Scientist: How does our starting nanobody sit on its target, a universal stress protein from Dyella?

Target sequence: MANRLLVLYDGSADTRRAVEEALELAAEVHASLFVLAIRLEEEAVSAVEVGERLTQDLVGFAHQGTPLGVDVDASYLDAPTPDLLQQILLAHGIDRIIMGRPEGGASRTNTLLLKALHDDCSIPITVVG

Starting nanobody: QVQLVESGGGLVQAGDSLRLSCAASGLRGPLQLMGWFRQAPGREREFVASINIVGKPRYGTDSVKGRFAISRDNAKNTMYLQMNSLKPEDTAVYYCAASEVFLPDSGFDYWGQGTQVTVSS

A model of the two together, with the target as the first chain:
């Protein structure tokens, strides 16, 4: 039984929807939620500005968890490698990853996540949306 | 480069309140964890409180008695420590600390130079 769920957030509508669905799932199964915001590499906007915007979003998600009785924790990673992402996943005791279904097909965030899980990480994934 | 600058320390009487501030500059992204430590003369540095990126606090043993409250304002990159009902044993240099990436068992990456808090009886 999952105790701590994780979902990635990159500021897109797809990952925002995934976070919102993860909040509902965490409430249903009485799990905590870890929202990990990432800045994808090589964006035109400055890393500081992206980080500030994503952090503001994370605060909003934590507030959404309160009326649901969901303990929401969060972190931000600036352009992480798959190895760093795997290290964070393992270090924080994640039991299950919630992954959104992209509406436009390809998802750089999902690709990064799957690379982080490929070799030595067997954390189960639940697809939502 | 990241710099942390504390302010708000001073000399007060027992029972008074103080609010410490820690302003961060030179950031390449948001700080994952910010915290306060203190060190009295002849004593080891002591954890007082920390606060993560979404505003969840943690307190050390003395802080759990409800006298201190940590907060942060991400728009200003500033952290605060509200200290109420101060006692002479709270006299110490208070240090601001912060981390850009939070991993369990990692220490804080950046430290301020400290601000003196003196509580007279």

Colleague: Structures and outcomes here are all computed, with no assay behind them. Numbering runs sequentially along each chain, without an antibody scheme.

In CDR1, Pro30 and Gln32 lie against target Tyr76. In CDR2, Ile53 and Val54 nestle between a target helix and strand, Asn52 hydrogen-bonds to target Asp73, and Lys56 forms a salt bridge with target Asp71. CDR3's Phe102, Leu103 and Pro104 cover a second helix, at target Gln87, Ile88, Ala91 and His92.

Scientist: How does p.Glu100Trp rank against that starting design?

Colleague: They look equivalent in predicted binding. CDR3's Glu100 has no lasting contact, and tryptophan only grazes target Tyr76. Elsewhere, Lys56 gains target Asp73 and Phe102 gains target Ser75, while Ile53 loses target Ala74, to no net benefit.

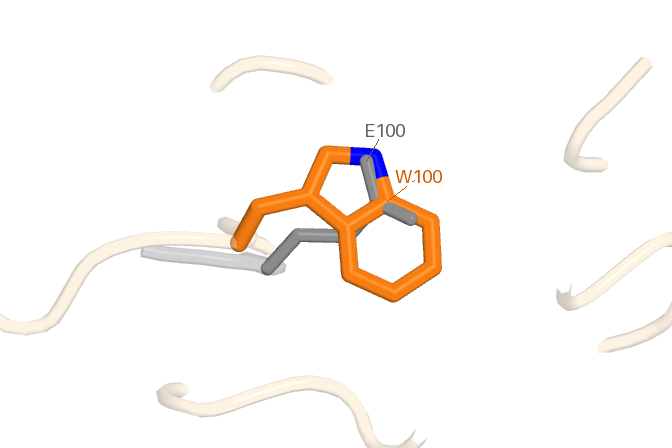
The p.Glu100Trp site, with no target residue near enough to draw; close-ups show old side chains gray, new ones orange and target residues blue. The close-ups each come from a single predicted structure, whose polar contacts are dashed; the discussion ignores those that don't recur across predictions.

Scientist: What's the verdict on p.Val54Phe + p.Phe102Thr?

Colleague: Very unfavourable: predicted binding is far weaker, with no reliable pose. Phenylalanine may crowd Val54's hollow among target Leu58, Val59, Ala62 and Ala74, while threonine removes the ring beside target His92. Either could be responsible.

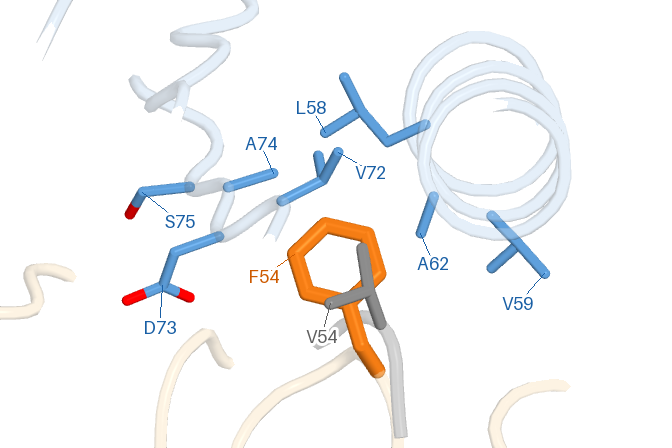
The p.Val54Phe swap with target Leu58, Val59, Ala62 and Ala74.

Scientist: Is p.Lys56Leu + p.Phe102Trp going to bind worse?

Colleague: Yes, worse in the prediction. Tryptophan adds contact with target Asp73 and a backbone hydrogen bond to target His92, but leucine gives up the salt bridge to target Asp71. That loss plausibly outweighs the gains, though neither swap is isolated.

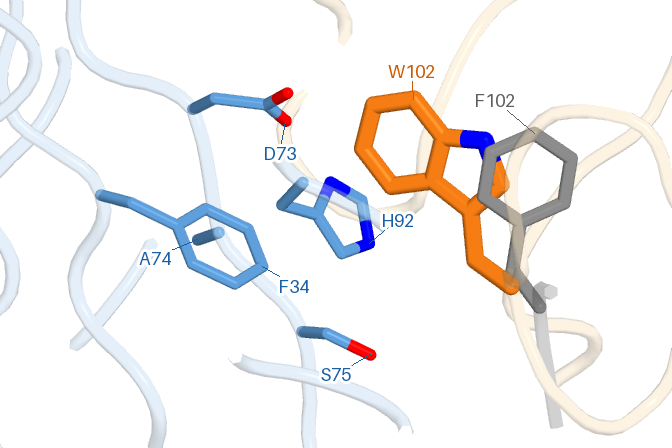
The p.Phe102Trp swap with target Phe34, Asp73 and His92.

Scientist: True or false: p.Pro30Ile makes a weaker binder.

Colleague: False; predicted binding barely shifts. Proline rests against target Gly51 and Tyr76, whereas isoleucine only brushes target Glu52 and Thr55. The proline's contacts seem dispensable.

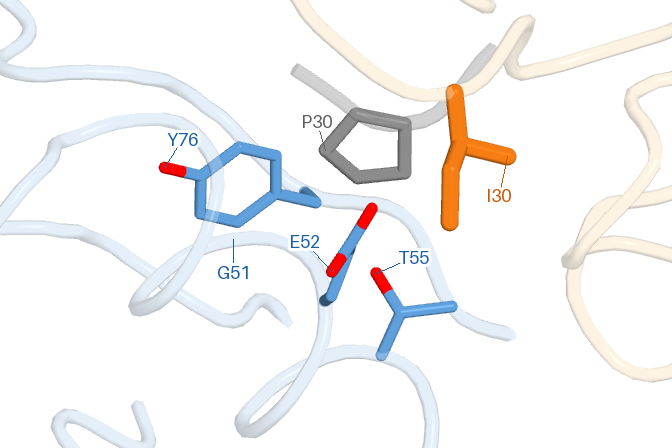
The p.Pro30Ile swap with target Gly51, Glu52, Thr55 and Tyr76.

Scientist: Stronger or weaker for p.Leu103Val + p.Pro104Leu?

Colleague: Neither; about equal as modelled. The shorter Val103 lets go of target Gln87 and Ile88, and Leu104 meets Gln87 instead of target Ala91 and His92. This stretch of CDR3 apparently tolerates some rearrangement.

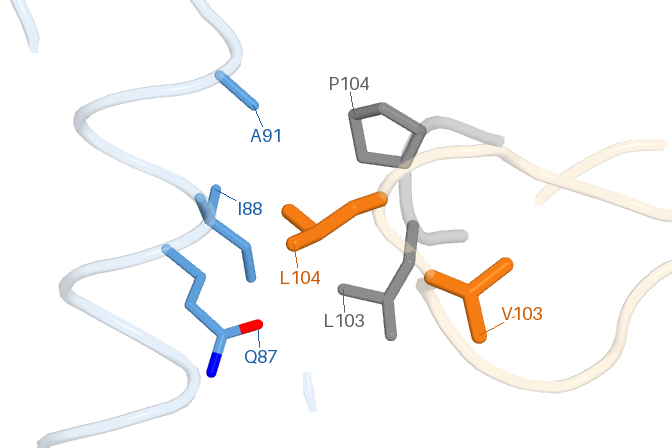
The p.Leu103Val + p.Pro104Leu swaps with target Gln87, Ile88 and Ala91, the old binder overlaid on the new pose.

Scientist: How does p.Arg28Met + p.Asn52Tyr bind compared with the running best?

Colleague: Far more weakly, by prediction, and its placement is uncertain. Arg28 only skims target Val48, whereas Asn52 hydrogen-bonds to target Asp73. I suspect the bulky tyrosine disrupts that bond, but methionine could contribute.

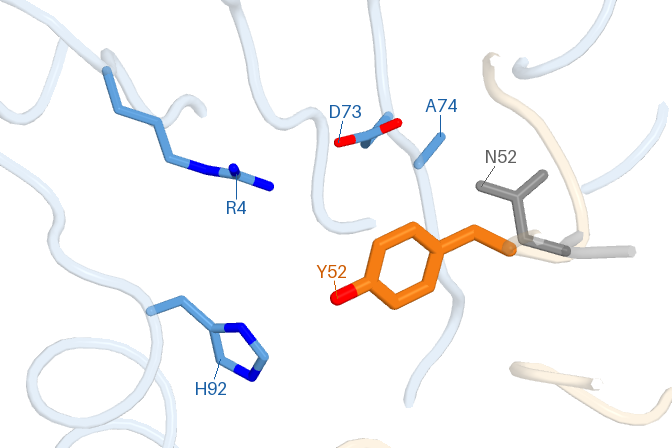
The p.Asn52Tyr swap with target Arg4, Asp73, Ala74 and His92.

Scientist: Rank p.Ile53Leu + p.Val54Pro against the running best.

Colleague: The running best, still the starting design, is predicted to bind far more strongly. The variant has no dependable pose. Both swaps alter the nonpolar pair lying against target Thr55, Leu58, Val59, Ala62 and Ala74, and proline's constrained backbone may also distort CDR2.

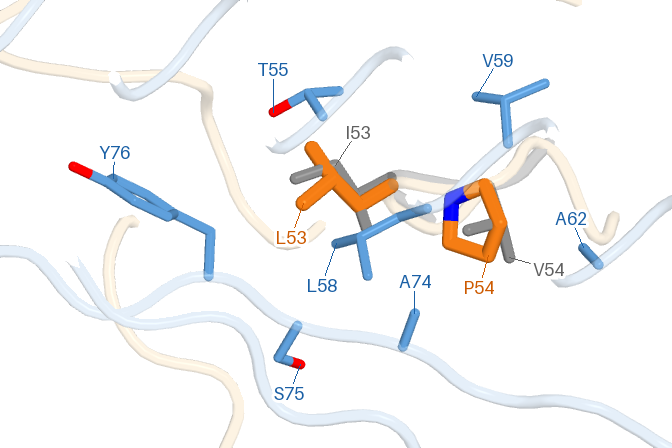
The p.Ile53Leu + p.Val54Pro swaps with target Thr55, Leu58, Val59 and Ala74.

Scientist: Your verdict on p.Glu100Lys + p.Phe102Tyr?

Colleague: Favourable: predicted binding improves, and both swaps join the running best. Phe102 contacts only target His92. Tyrosine also reaches target Phe34, Asp73 and Ser75, hydrogen-bonds to Asp73, and makes a backbone hydrogen bond to His92, although Ile53 loses target Ala74. Tyrosine's hydroxyl looks the likelier cause, since position 100 has no stable contact either way, but the charge reversal could matter.

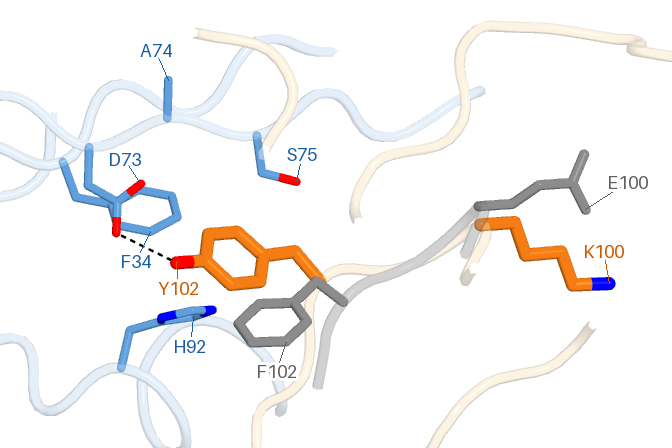
The p.Glu100Lys + p.Phe102Tyr variant with target Phe34, Asp73, Ser75 and His92.

Scientist: Will p.Val54Ile bind worse?

Colleague: No, better in the model, so it carries forward. Isoleucine keeps target Leu58, Val59 and Ala74, and trades target Ala62 for Asp73. One extra carbon probably fills this largely hydrophobic hollow more snugly while preserving valine's branching near the backbone.

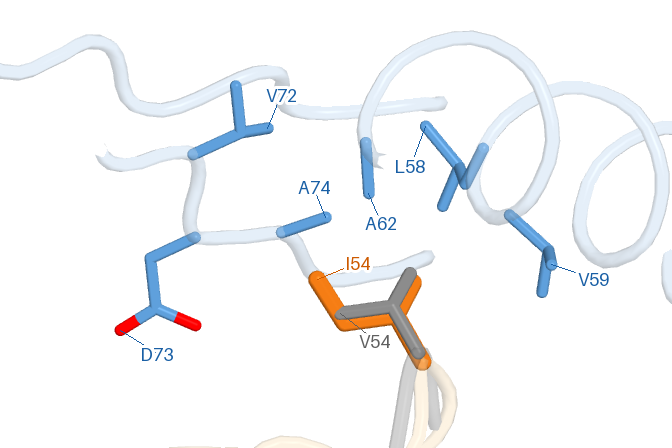
The p.Val54Ile swap with target Leu58, Val59, Ala62, Asp73 and Ala74.

Scientist: True or false: p.Tyr102Asp + p.Leu103Thr weakens binding.

Colleague: True, it is predicted to become far weaker. Aspartate keeps only the backbone hydrogen bond to target His92 and brings negative charge near target Asp73. Thr103 meets target Ala91 instead of Gln87 and Ile88, and Gln32 loses a hydrogen bond to target Ser75. Given the earlier tolerance at position 103, losing tyrosine probably matters more.

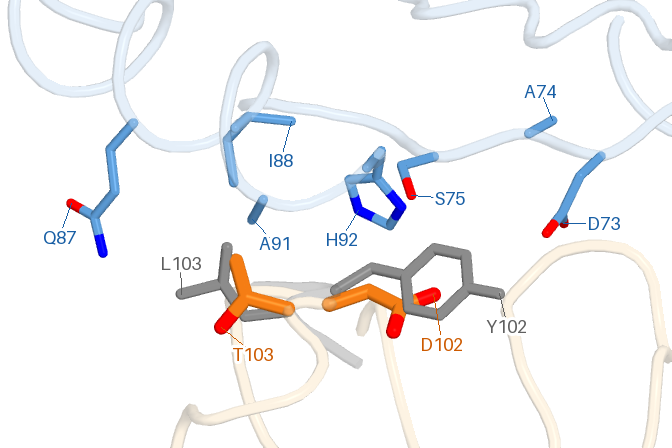
The p.Tyr102Asp + p.Leu103Thr swaps with target Asp73, Gln87, Ile88, Ala91 and His92.

Scientist: Pick the word for p.Lys56His: stronger or weaker?

Colleague: Weaker, as computed. Lysine pairs with target Asp71 and lies against target Asp73. Histidine, shorter and mostly uncharged, only grazes that strand. This lone swap suggests the salt bridge matters, as the leucine variant hinted.

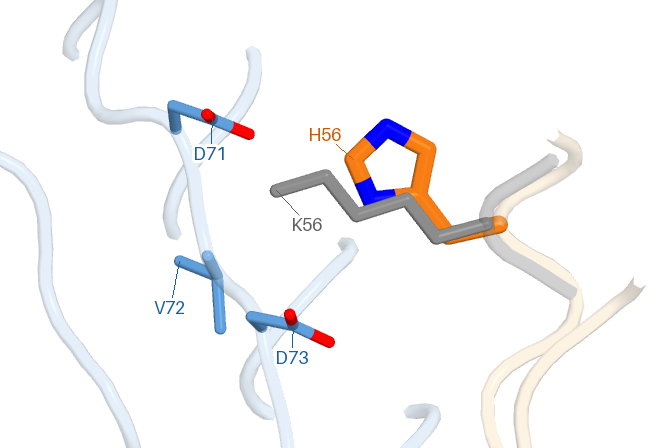
The p.Lys56His swap with target Asp71, Val72 and Asp73.

Scientist: Describe how p.Gly29Tyr + p.Val101Leu compares with the running best.

Colleague: It is predicted to bind more tightly, and both swaps are kept. In CDR1, tyrosine reaches target Asp78 where glycine makes no lasting contact. In CDR3, valine merely brushes target Leu77, Leu84 and Ile88, while the longer leucine settles against Leu84. Both add packing, so the credit can't be divided.

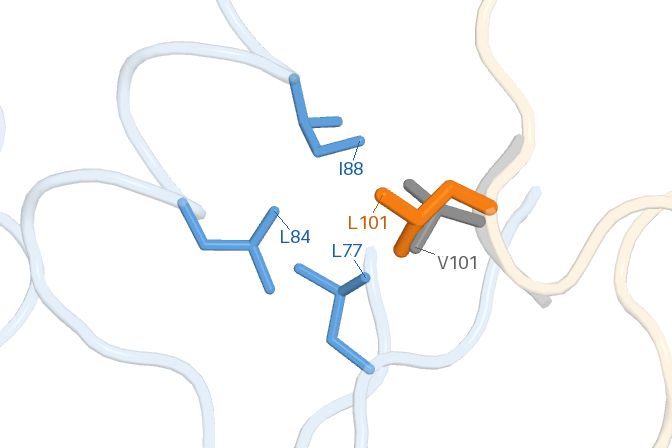
The p.Val101Leu swap with target Leu77, Leu84 and Ile88.

Scientist: Which ranks higher, p.Tyr29Arg + p.Tyr102Leu or the running best?

Colleague: The running best, by a wide predicted margin. Arg29 still touches target Asp78, but Leu102 holds only target His92, giving up Phe34, Asp73 and Ser75. Leu101 also slips off target Leu84. The damage probably centres on CDR3, though arginine isn't cleared.

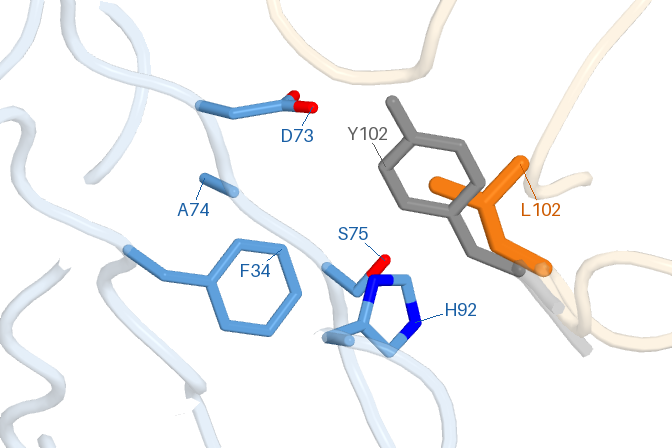
The p.Tyr102Leu swap with target Phe34, Asp73, Ser75 and His92.

Scientist: And the verdict on p.Arg28Ile + p.Pro30Thr?

Colleague: Neutral, with predicted binding essentially unchanged. Arg28 now forms a salt bridge with target Asp78 but sits near the like-charged target Arg39, so removing both interactions may even out. Threonine loses proline's faint touch on target Thr55. Nearby, Leu27 gains target Val48, Tyr29 moves from target Asp78 to Gly51, and Ile53 loses target Ser75.

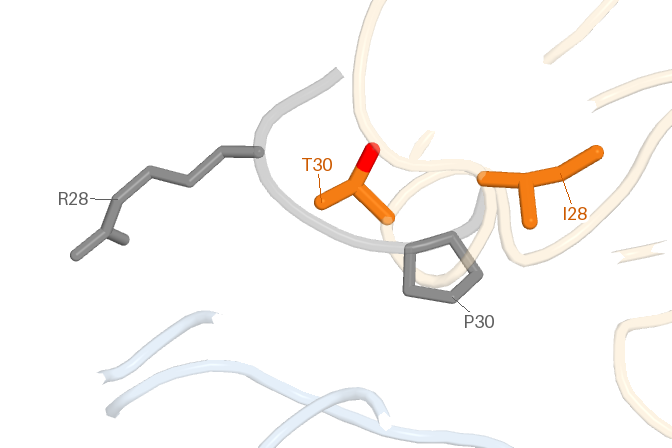
The p.Arg28Ile + p.Pro30Thr swaps, with the old binder overlaid on the new pose and no target residue near enough to draw.

Scientist: Is p.Tyr102Lys going to bind worse?

Colleague: Yes, far worse in the prediction. Lysine forms a salt bridge with target Asp73 and keeps target His92, but loses target Phe34 and Ser75; Ile53 loses Ser75 too. This swap isolates position 102, and suggests that a complementary charge can't replace the ring's broad packing.

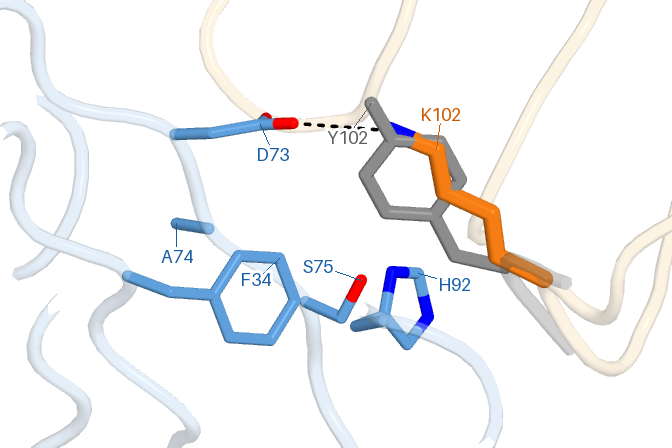
The p.Tyr102Lys swap with target Phe34, Asp73, Ser75 and His92.

Scientist: True or false: p.Ile53Leu alone makes a weaker binder.

Colleague: True, modelled binding weakens. Leucine keeps isoleucine's contacts with target Thr55 and Ser75 and even adds target Leu58, so the contacts don't explain it. Isoleucine's branching may suit the loop's shape better.

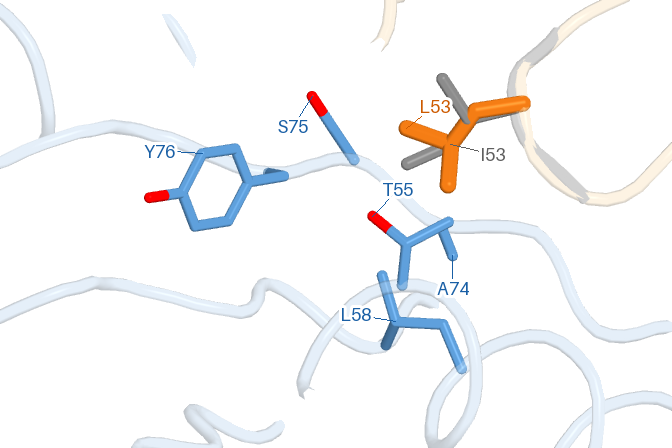
The p.Ile53Leu swap with target Thr55, Leu58 and Ser75.

Scientist: Stronger or weaker with p.Leu33Ile + p.Gly107Asp?

Colleague: Neither; predicted binding is about equal. Position 33 in CDR1 and position 107 in CDR3 make no sustained target contact before or after, so the new shape and charge probably have little to act on.

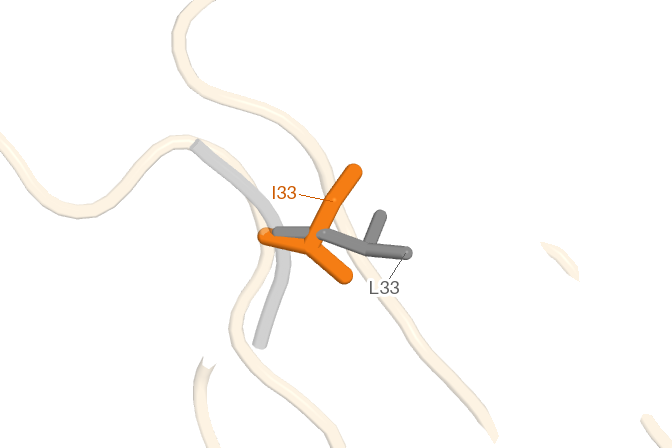
The p.Leu33Ile swap, with no target residue near enough to draw.

Scientist: How does p.Leu33Ile by itself compare with the running best?

Colleague: It is expected to bind about as well. Again neither side chain engages the target, which suggests the paired result wasn't hiding two opposing effects.

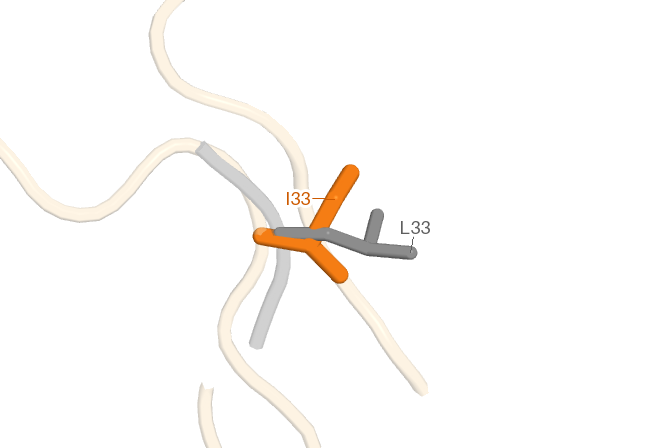
The lone p.Leu33Ile swap, with no target residue close enough to show.

Scientist: Which design comes out best overall?

Colleague: The one carrying p.Gly29Tyr + p.Val54Ile + p.Glu100Lys + p.Val101Leu + p.Phe102Tyr. It is predicted to bind far better than the start, with a confidently modelled interface.

Final sequence: QVQLVESGGGLVQAGDSLRLSCAASGLRYPLQLMGWFRQAPGREREFVASINIIGKPRYGTDSVKGRFAISRDNAKNTMYLQMNSLKPEDTAVYYCAASKLYLPDSGFDYWGQGTQVTVSS

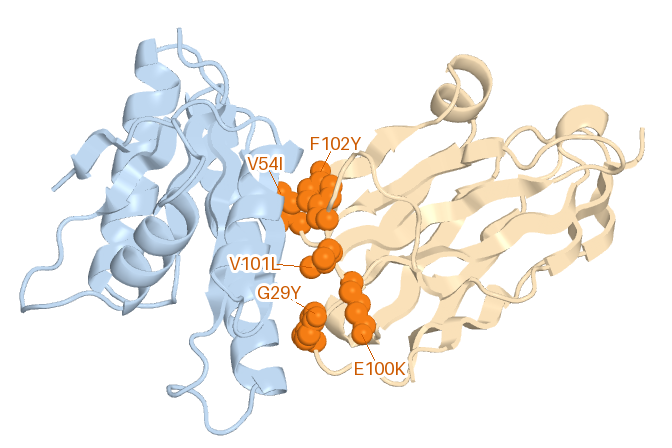
The final complex, target pale blue and binder pale orange, with side chains that differ from the start as orange spheres.

Scientist: So what does this target want from a binder?

Colleague: The predictions favour a grip centred on the target strand from Asp71 to Asp78 and its neighbouring helices. Binder position 102 does best with tyrosine, whose ring packs against target Phe34, Ser75 and His92 while its hydroxyl can bond to target Asp73. CDR2 favours isoleucine at 53 and 54 against the helix and strand, and a long, positive lysine at 56 for target Asp71. Asn52 and Gln32 supply hydrogen bonds to the strand, though neither is tested alone. Tyr29 and Leu101 help as a pair, adding packing against target Asp78 and Leu84.

Binder positions 28, 30, 33, 100, 103, 104 and 107 tolerate at least some change. The predictions argue against non-aromatic residues at 102, leucine at 53 and losing the charge at 56. Large rings at 52 or 54, and proline at 54, also look risky, though that evidence comes only from paired swaps.